# Designing a minibinder for ribosomal protein uL18

The target was large ribosomal subunit protein uL18 from Heliobacterium modesticaldum.

Target sequence: MIKKLDRDAARQKKHMRIRKRVKGTEERPRLCVFRSLNHIYAQVVNDVTGRTLVAASSLDGEFKAANVSGGNIEGAKKVGELIAKKALEKGIDKVVFDRGGYIYHGRIAALAEAAREAGLQF

Starting minibinder: DKEFDEFMRHAFHSYMKANTAFRRMYLGGEKYDEDRLKAILKEMDKDIKKQERLYKKIKDEEDRAEAEELIAQSKRLREEYEELQ

Predicted structure:
């Protein structure tokens, strides 16, 4: 029916856009981020296997040693540093960055830039 | 404090689990699978319900506000995925 076909076409168009979204592989796993008011979390994930390879957050003991807040730019930089260090220690030097539903700005950009400065390629 | 940490670990894990499962639906050019999407949504519902239960144990007002934000983010992601059905 015409109305059903229009919905099918719209749904397929949405799936086509999502298919273009960032995907991690074994060669270039996905560095993704998630944040709240006072915390920020990053992980490197192999989307092929579904496994988290490394993770770092403002909740970590290593983060607490930096005496910074997870709610600001400085804390985001520290988590970016930590996730990059953990990845490099496991032999992961290349990732694809996934900003998720966040704008590439503020804490999200600071985390990514710090990870890149610490040696992650993306 | 202890309750907030438990909530946060569960919330972060739940979000990443859903996000990864969703990305994996599209690997290798696989076609949309309605049953896989329904399974993802069902698991998200279970995880959100647990977030709400853990949230009730959090007493500090600032921690509660942050937990509320994360629950809202989880529900928003669930809505985004549901729209694809």
């Amino acid at each position: 029916m015409i109305k059903k076909l229009d919905r099918d076409a719209a749904r397929q168009k949405k799936h086509m856009r999502i298919r273009k979204r960032v995907k991690g592989t074994e060669e270039r796993p996905r560095l993704c981020v998630f944040r709240s008011l006072n915390h920020i979390y990053a992980q490197v994930v192999n989307d092929v296997t579904g496994r988290t390879l490394v993770a770092a957050s403002s909740l970590d003991g290593e983060f607490k040693a930096a005496n910074v807040s997870g709610g600001n730019i400085e804390g985001a930089k520290k988590v970016g540093e930590l996730i990059a260090k953990k990845a490099l220690e496991k032999g992961i030097d290349k990732v694809v960055f996934d900003r998720g539903g966040y704008i590439y700005h503020g804490r999200i950009a600071a985390l990514a830039e710090a990870a890149r400065e610490a040696g992650l390629q993306f | 404090d202890k309750e907030f940490d438990e909530f946060m670990r569960h919330a972060f894990h739940s979000y990443m689990k859903a996000n990864t499962a969703f990305r994996r639906m599209y690997l290798g050019g696989e076609k949309y699978d309605e049953d896989r999407l329904k399974a993802i949504l069902k698991e998200m519902d279970k995880d959100i319900k647990k977030q709400e239960r853990l949230y009730k144990k959090i007493k500090d007002e600032e921690d509660r506000a942050e937990a509320e934000e994360l629950i809202a983010q989880s529900k928003r992601l669930r809505e985004e995925y549901e729209e694809l059905q």

All structures and effects on binding described here were computed, and none was measured.

## Around the target's N38 and H39

The first design carried F12M in the binder's first helix, where F12 had rested against the target's F34, H39, Y41 and L59. It was predicted to bind more weakly than the starting binder. Methionine reached only F34 and Y41, suggesting that a flexible chain covered this largely aromatic patch less well than a broad ring.

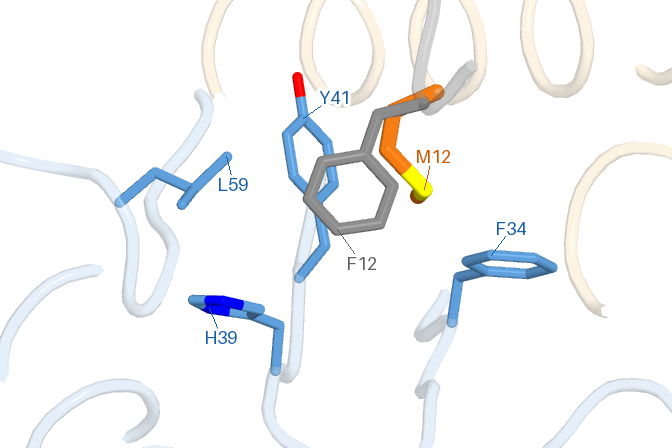
F12M beside target F34, H39, Y41 and L59, with the old side chain gray, the new one orange and target residues blue. The close-ups each come from a single predicted structure, whose polar contacts are dashed; a bond that most other predictions lack is treated as absent in the text.

E62K reversed a charge in the binder's third helix, at a glutamate that only grazed target N38. Predicted binding was essentially unchanged. The lysine found no lasting partner, so this position probably contributed little.

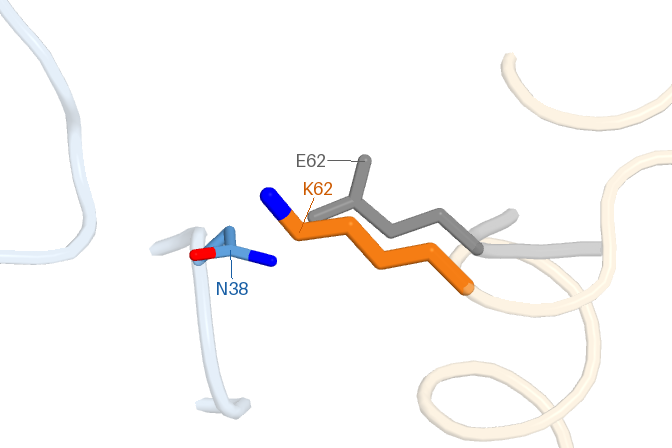
E62K with target N38.

M8N replaced a binder methionine that lay against target H39 and L59. This design was far inferior by the score. The complex could not be modelled reliably, leaving the new contacts unknown, but a short, polar asparagine was plausibly a poor substitute for a greasy side chain beside leucine.

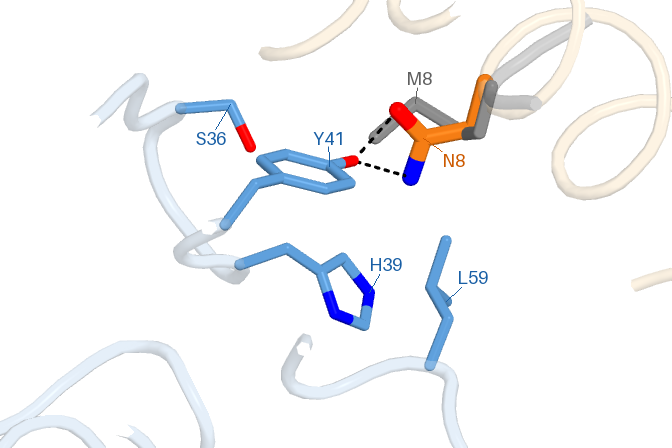
M8N with target S36, H39, Y41 and L59.

## The first helix along the target's strands

R23T changed a binder arginine that formed a salt bridge with target D98 and a hydrogen bond to the backbone of V22, while pressing against the like-charged R21 and R30. The substitution was expected to enhance affinity, and this became the working design. Threonine hydrogen-bonded to both target arginines and touched K23, R30 and D47. Replacing repulsion with a small, neutral hydrogen-bonding group apparently outweighed the lost salt bridge.

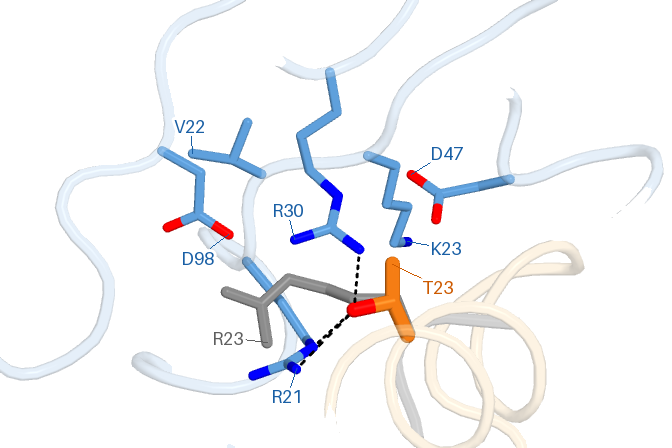
R23T among target R21, V22, K23, R30, D47 and D98.

F12M was then made in the working design, where the phenylalanine still met target F34, H39, Y41 and L59. The result was predicted to bind much worse. Methionine held on to Y41 alone, and the binder's T23 lost its hydrogen bond to target R30, hinting that the disturbance spread along the helix.

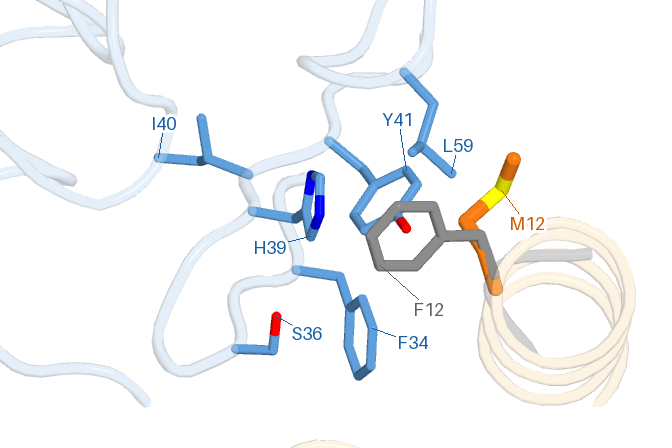
F12M with target F34, H39, Y41 and L59.

G29I added a side chain in the loop after the binder's first helix, where glycine had brushed target K23. It was computed to be unfavorable. Isoleucine settled against target K23, D47 and V48, but the binder's T23 lost contact with K23 and D47 and its hydrogen bond to R30. The added bulk may have displaced a more useful interaction.

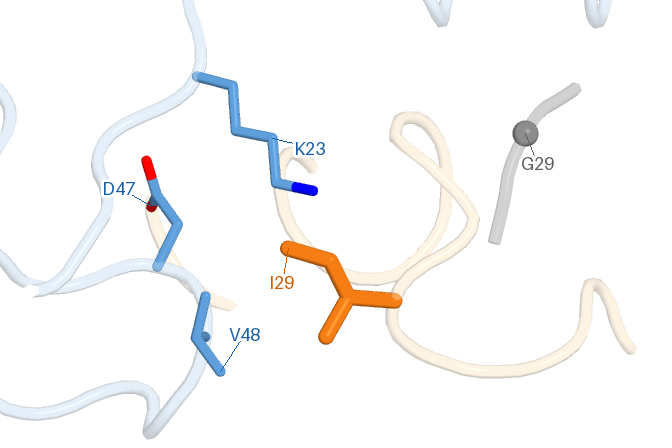
G29I near target K23, D47 and V48, with the old binder laid onto the new pose.

Another design combined F12M, at the F34, H39, Y41 and L59 patch, with K46R, at a second-helix lysine that had no stable contact with the target. The pair was expected to reduce affinity. R46 also made no lasting contact, while M12 touched only F34 and Y41. Since F12M alone had been unfavorable in this background, it was the likelier cause.

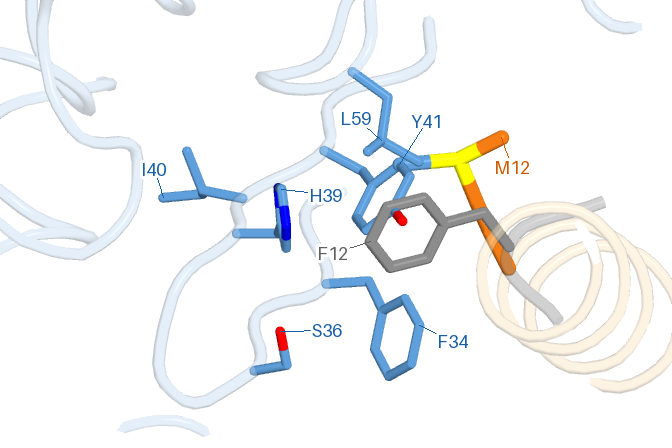
F12M with target F34, H39, Y41 and L59.

Y15E put an acid in place of a binder tyrosine that leaned on target F34. The design was predicted to bind more weakly. Glutamate still touched F34, but the binder's L70 and Q73 no longer did, and the T23 hydrogen bond to target R30 disappeared again. A charged group probably suited this nonpolar surface less well than a ring.

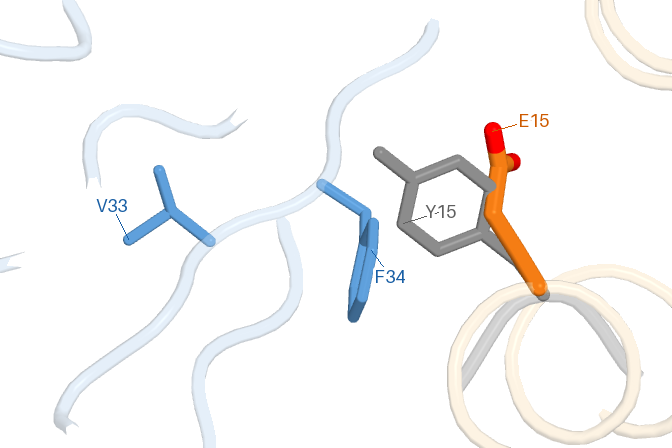
Y15E beside target V33 and F34.

A11F enlarged a binder alanine that only skimmed target F34. It was computed to be strongly unfavorable. The new ring did reach F34, but the binder's F12 lost target H39, and its R9 came away from target L59. There was probably too little room for another ring without shifting the helix.

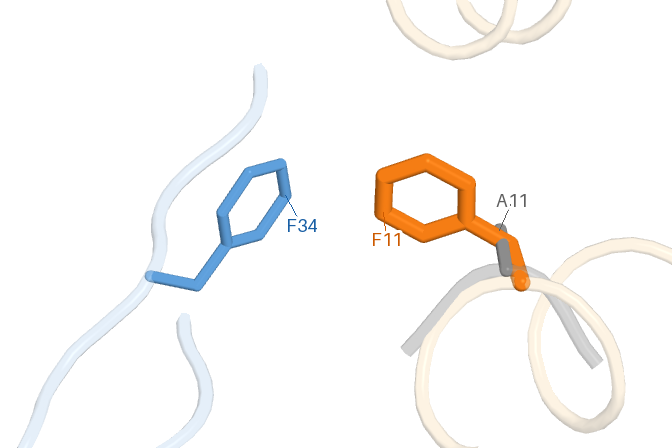
A11F beside target F34.

## The binder's loop and the target's H15 helix

Y32F removed the hydroxyl from a binder loop tyrosine that had no persistent target contact in the working design. The score hardly moved. Phenylalanine rested on target H15, but that contact alone seemed to add little, and the substitution was not kept.

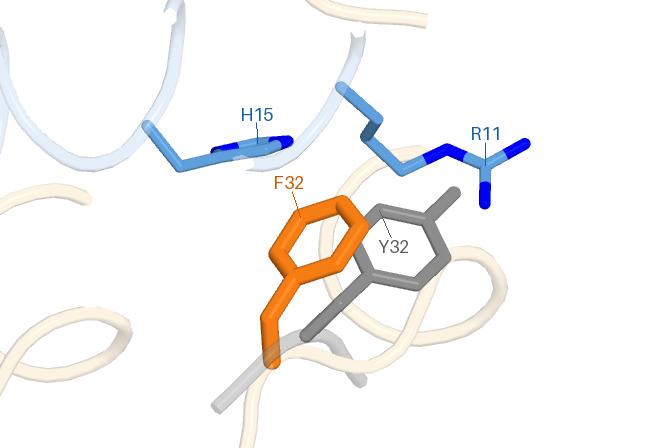
Y32F near target R11 and H15.

The next design paired Y32F with Y26A. The binder's Y32 had been unengaged, while its Y26 touched target I18 and made a backbone hydrogen bond to K23. This combination was superior by the score and became the working design, carrying R23T, Y26A and Y32F. A26 stayed against I18, F32 reached both H15 and I18, and the binder's L27 gained target R19. Removing the large tyrosine at position 26 may have let the loop settle against the target helix. Y32F had been neutral alone, so Y26A appeared to matter, though it might have depended on its partner.

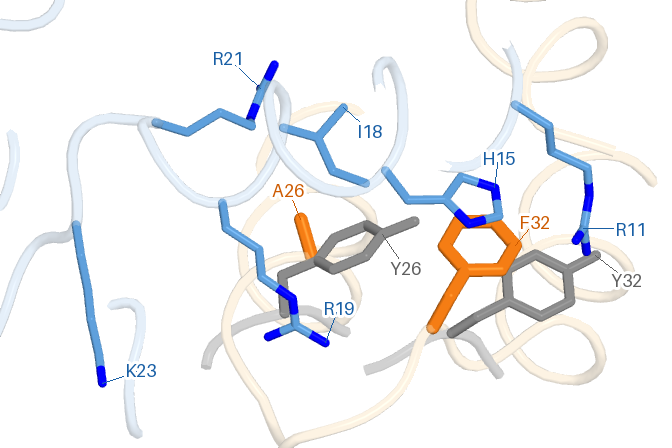
Y26A and Y32F with target H15, I18, R19 and K23.

F12M was tried in this background too, replacing the ring that lay on target F34, H39, Y41 and L59. It was expected to reduce affinity sharply. Methionine kept F34, Y41 and L59 but missed H39, and the binder's R9 lost its hydrogen bond to the L59 backbone. These modest changes did not fully explain so large a drop.

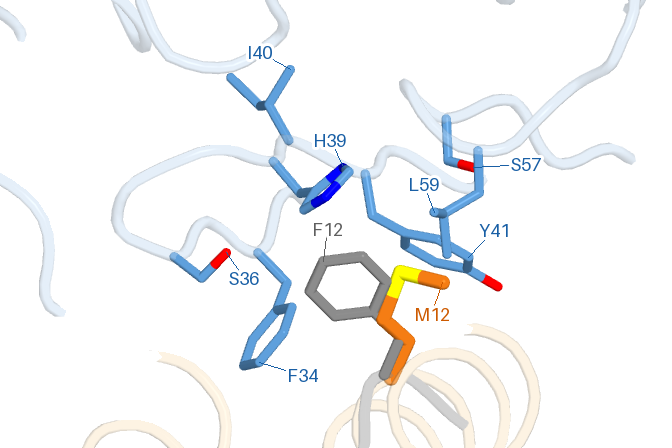
F12M with target F34, H39, Y41, S57 and L59.

L27A shortened a binder leucine that contacted target R19 and K23. The design was predicted to bind about as well as the working design. Alanine touched R19, K20 and K23, while the binder's T23 exchanged a hydrogen bond to target R21 for one to R19. This region seemed able to rearrange around a smaller residue at little cost.

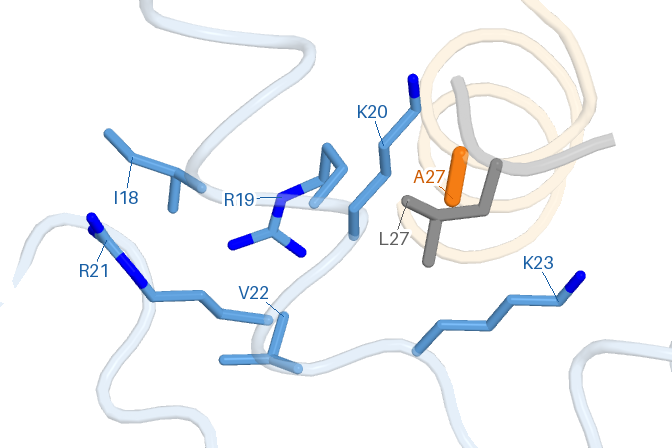
L27A with target R19, K20, R21 and K23.

## Across the first and third helices

One design joined F12M, at the F34, H39, Y41 and L59 patch, with L27H, at the leucine beside target R19 and K23. Together they were computed to be roughly neutral, and neither was kept. M12 again missed H39, while H27 retained the leucine's contacts and added a hydrogen bond to the backbone of target R21. That bond may have offset the loss of phenylalanine, although L27H was never tested alone.

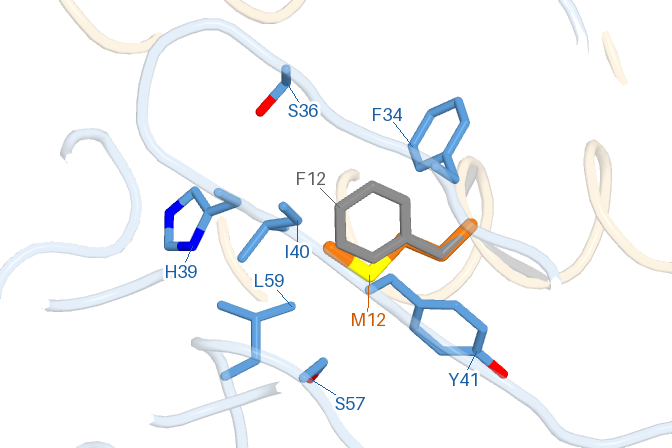
F12M with target F34, H39, Y41 and L59.

F4Y and L70V were made together. The binder's F4 had touched target H39, and its L70 had sat on F34 and S36. No clear change in affinity was predicted. Y4 added a hydrogen bond to H39, whereas the shorter V70 scarcely reached F34 and S36. A gain and a loss may have cancelled, or both may have been unimportant.

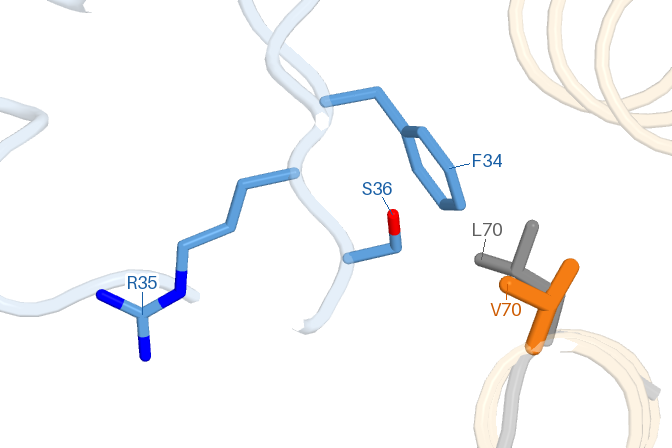
L70V near target F34, R35 and S36.

L27H was also combined with L84Y. The binder's L27 had met target R19 and K23, and its L84 had lain against K14, H15 and I18. The design scored level with the working design, which stayed in place. H27 again bonded to the R21 backbone, but the binder's T23 lost its hydrogen bond to that residue. Y84 kept K14, I18 and a backbone hydrogen bond to H15 but no longer packed against H15. These looked like exchanges with no net benefit.

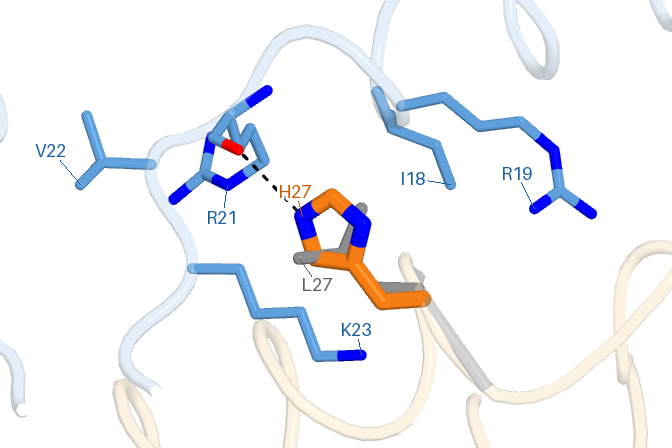
L27H with target R19, R21 and K23.

## The interface uL18 favored

The best design overall carried R23T, Y26A and Y32F, and was predicted to bind far more tightly than the starting binder.

Final sequence: DKEFDEFMRHAFHSYMKANTAFTRMALGGEKFDEDRLKAILKEMDKDIKKQERLYKKIKDEEDRAEAEELIAQSKRLREEYEELQ

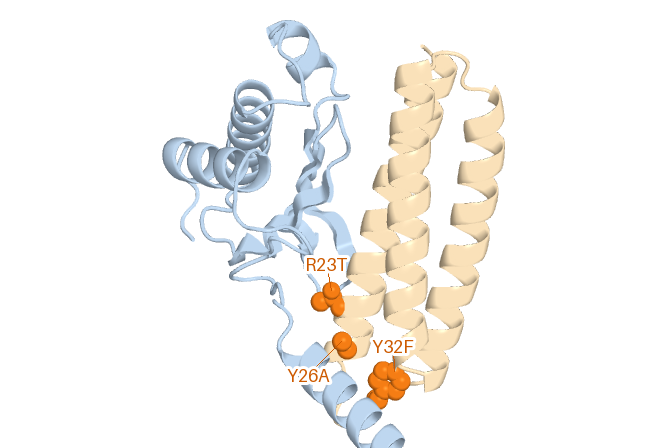
The final complex, with the target pale blue, the binder pale orange and side chains that differ from the start as orange spheres.

The predictions favored nonpolar and aromatic side chains over the target's F34, H39, Y41 and L59, supplied by the binder's M8, F12 and Y15, with a small alanine between them at position 11. Methionine at 12 was unfavorable except alongside L27H. The binder's M16, E66 and Q73 also sat in the modelled interface, M16 on the target's strands and the other two hydrogen-bonding around R35 to H39 and Y102, but none was varied.

Between target R21 and R30, the predictions preferred a small, neutral threonine at binder position 23. Against target H15 and I18, they preferred alanine at 26 together with phenylalanine at 32, while positions 27 and 62 appeared tolerant. They argued against arginine at 23, asparagine at 8, an acid at 15, and added bulk at 11 or 29, where a new contact came at the expense of existing ones.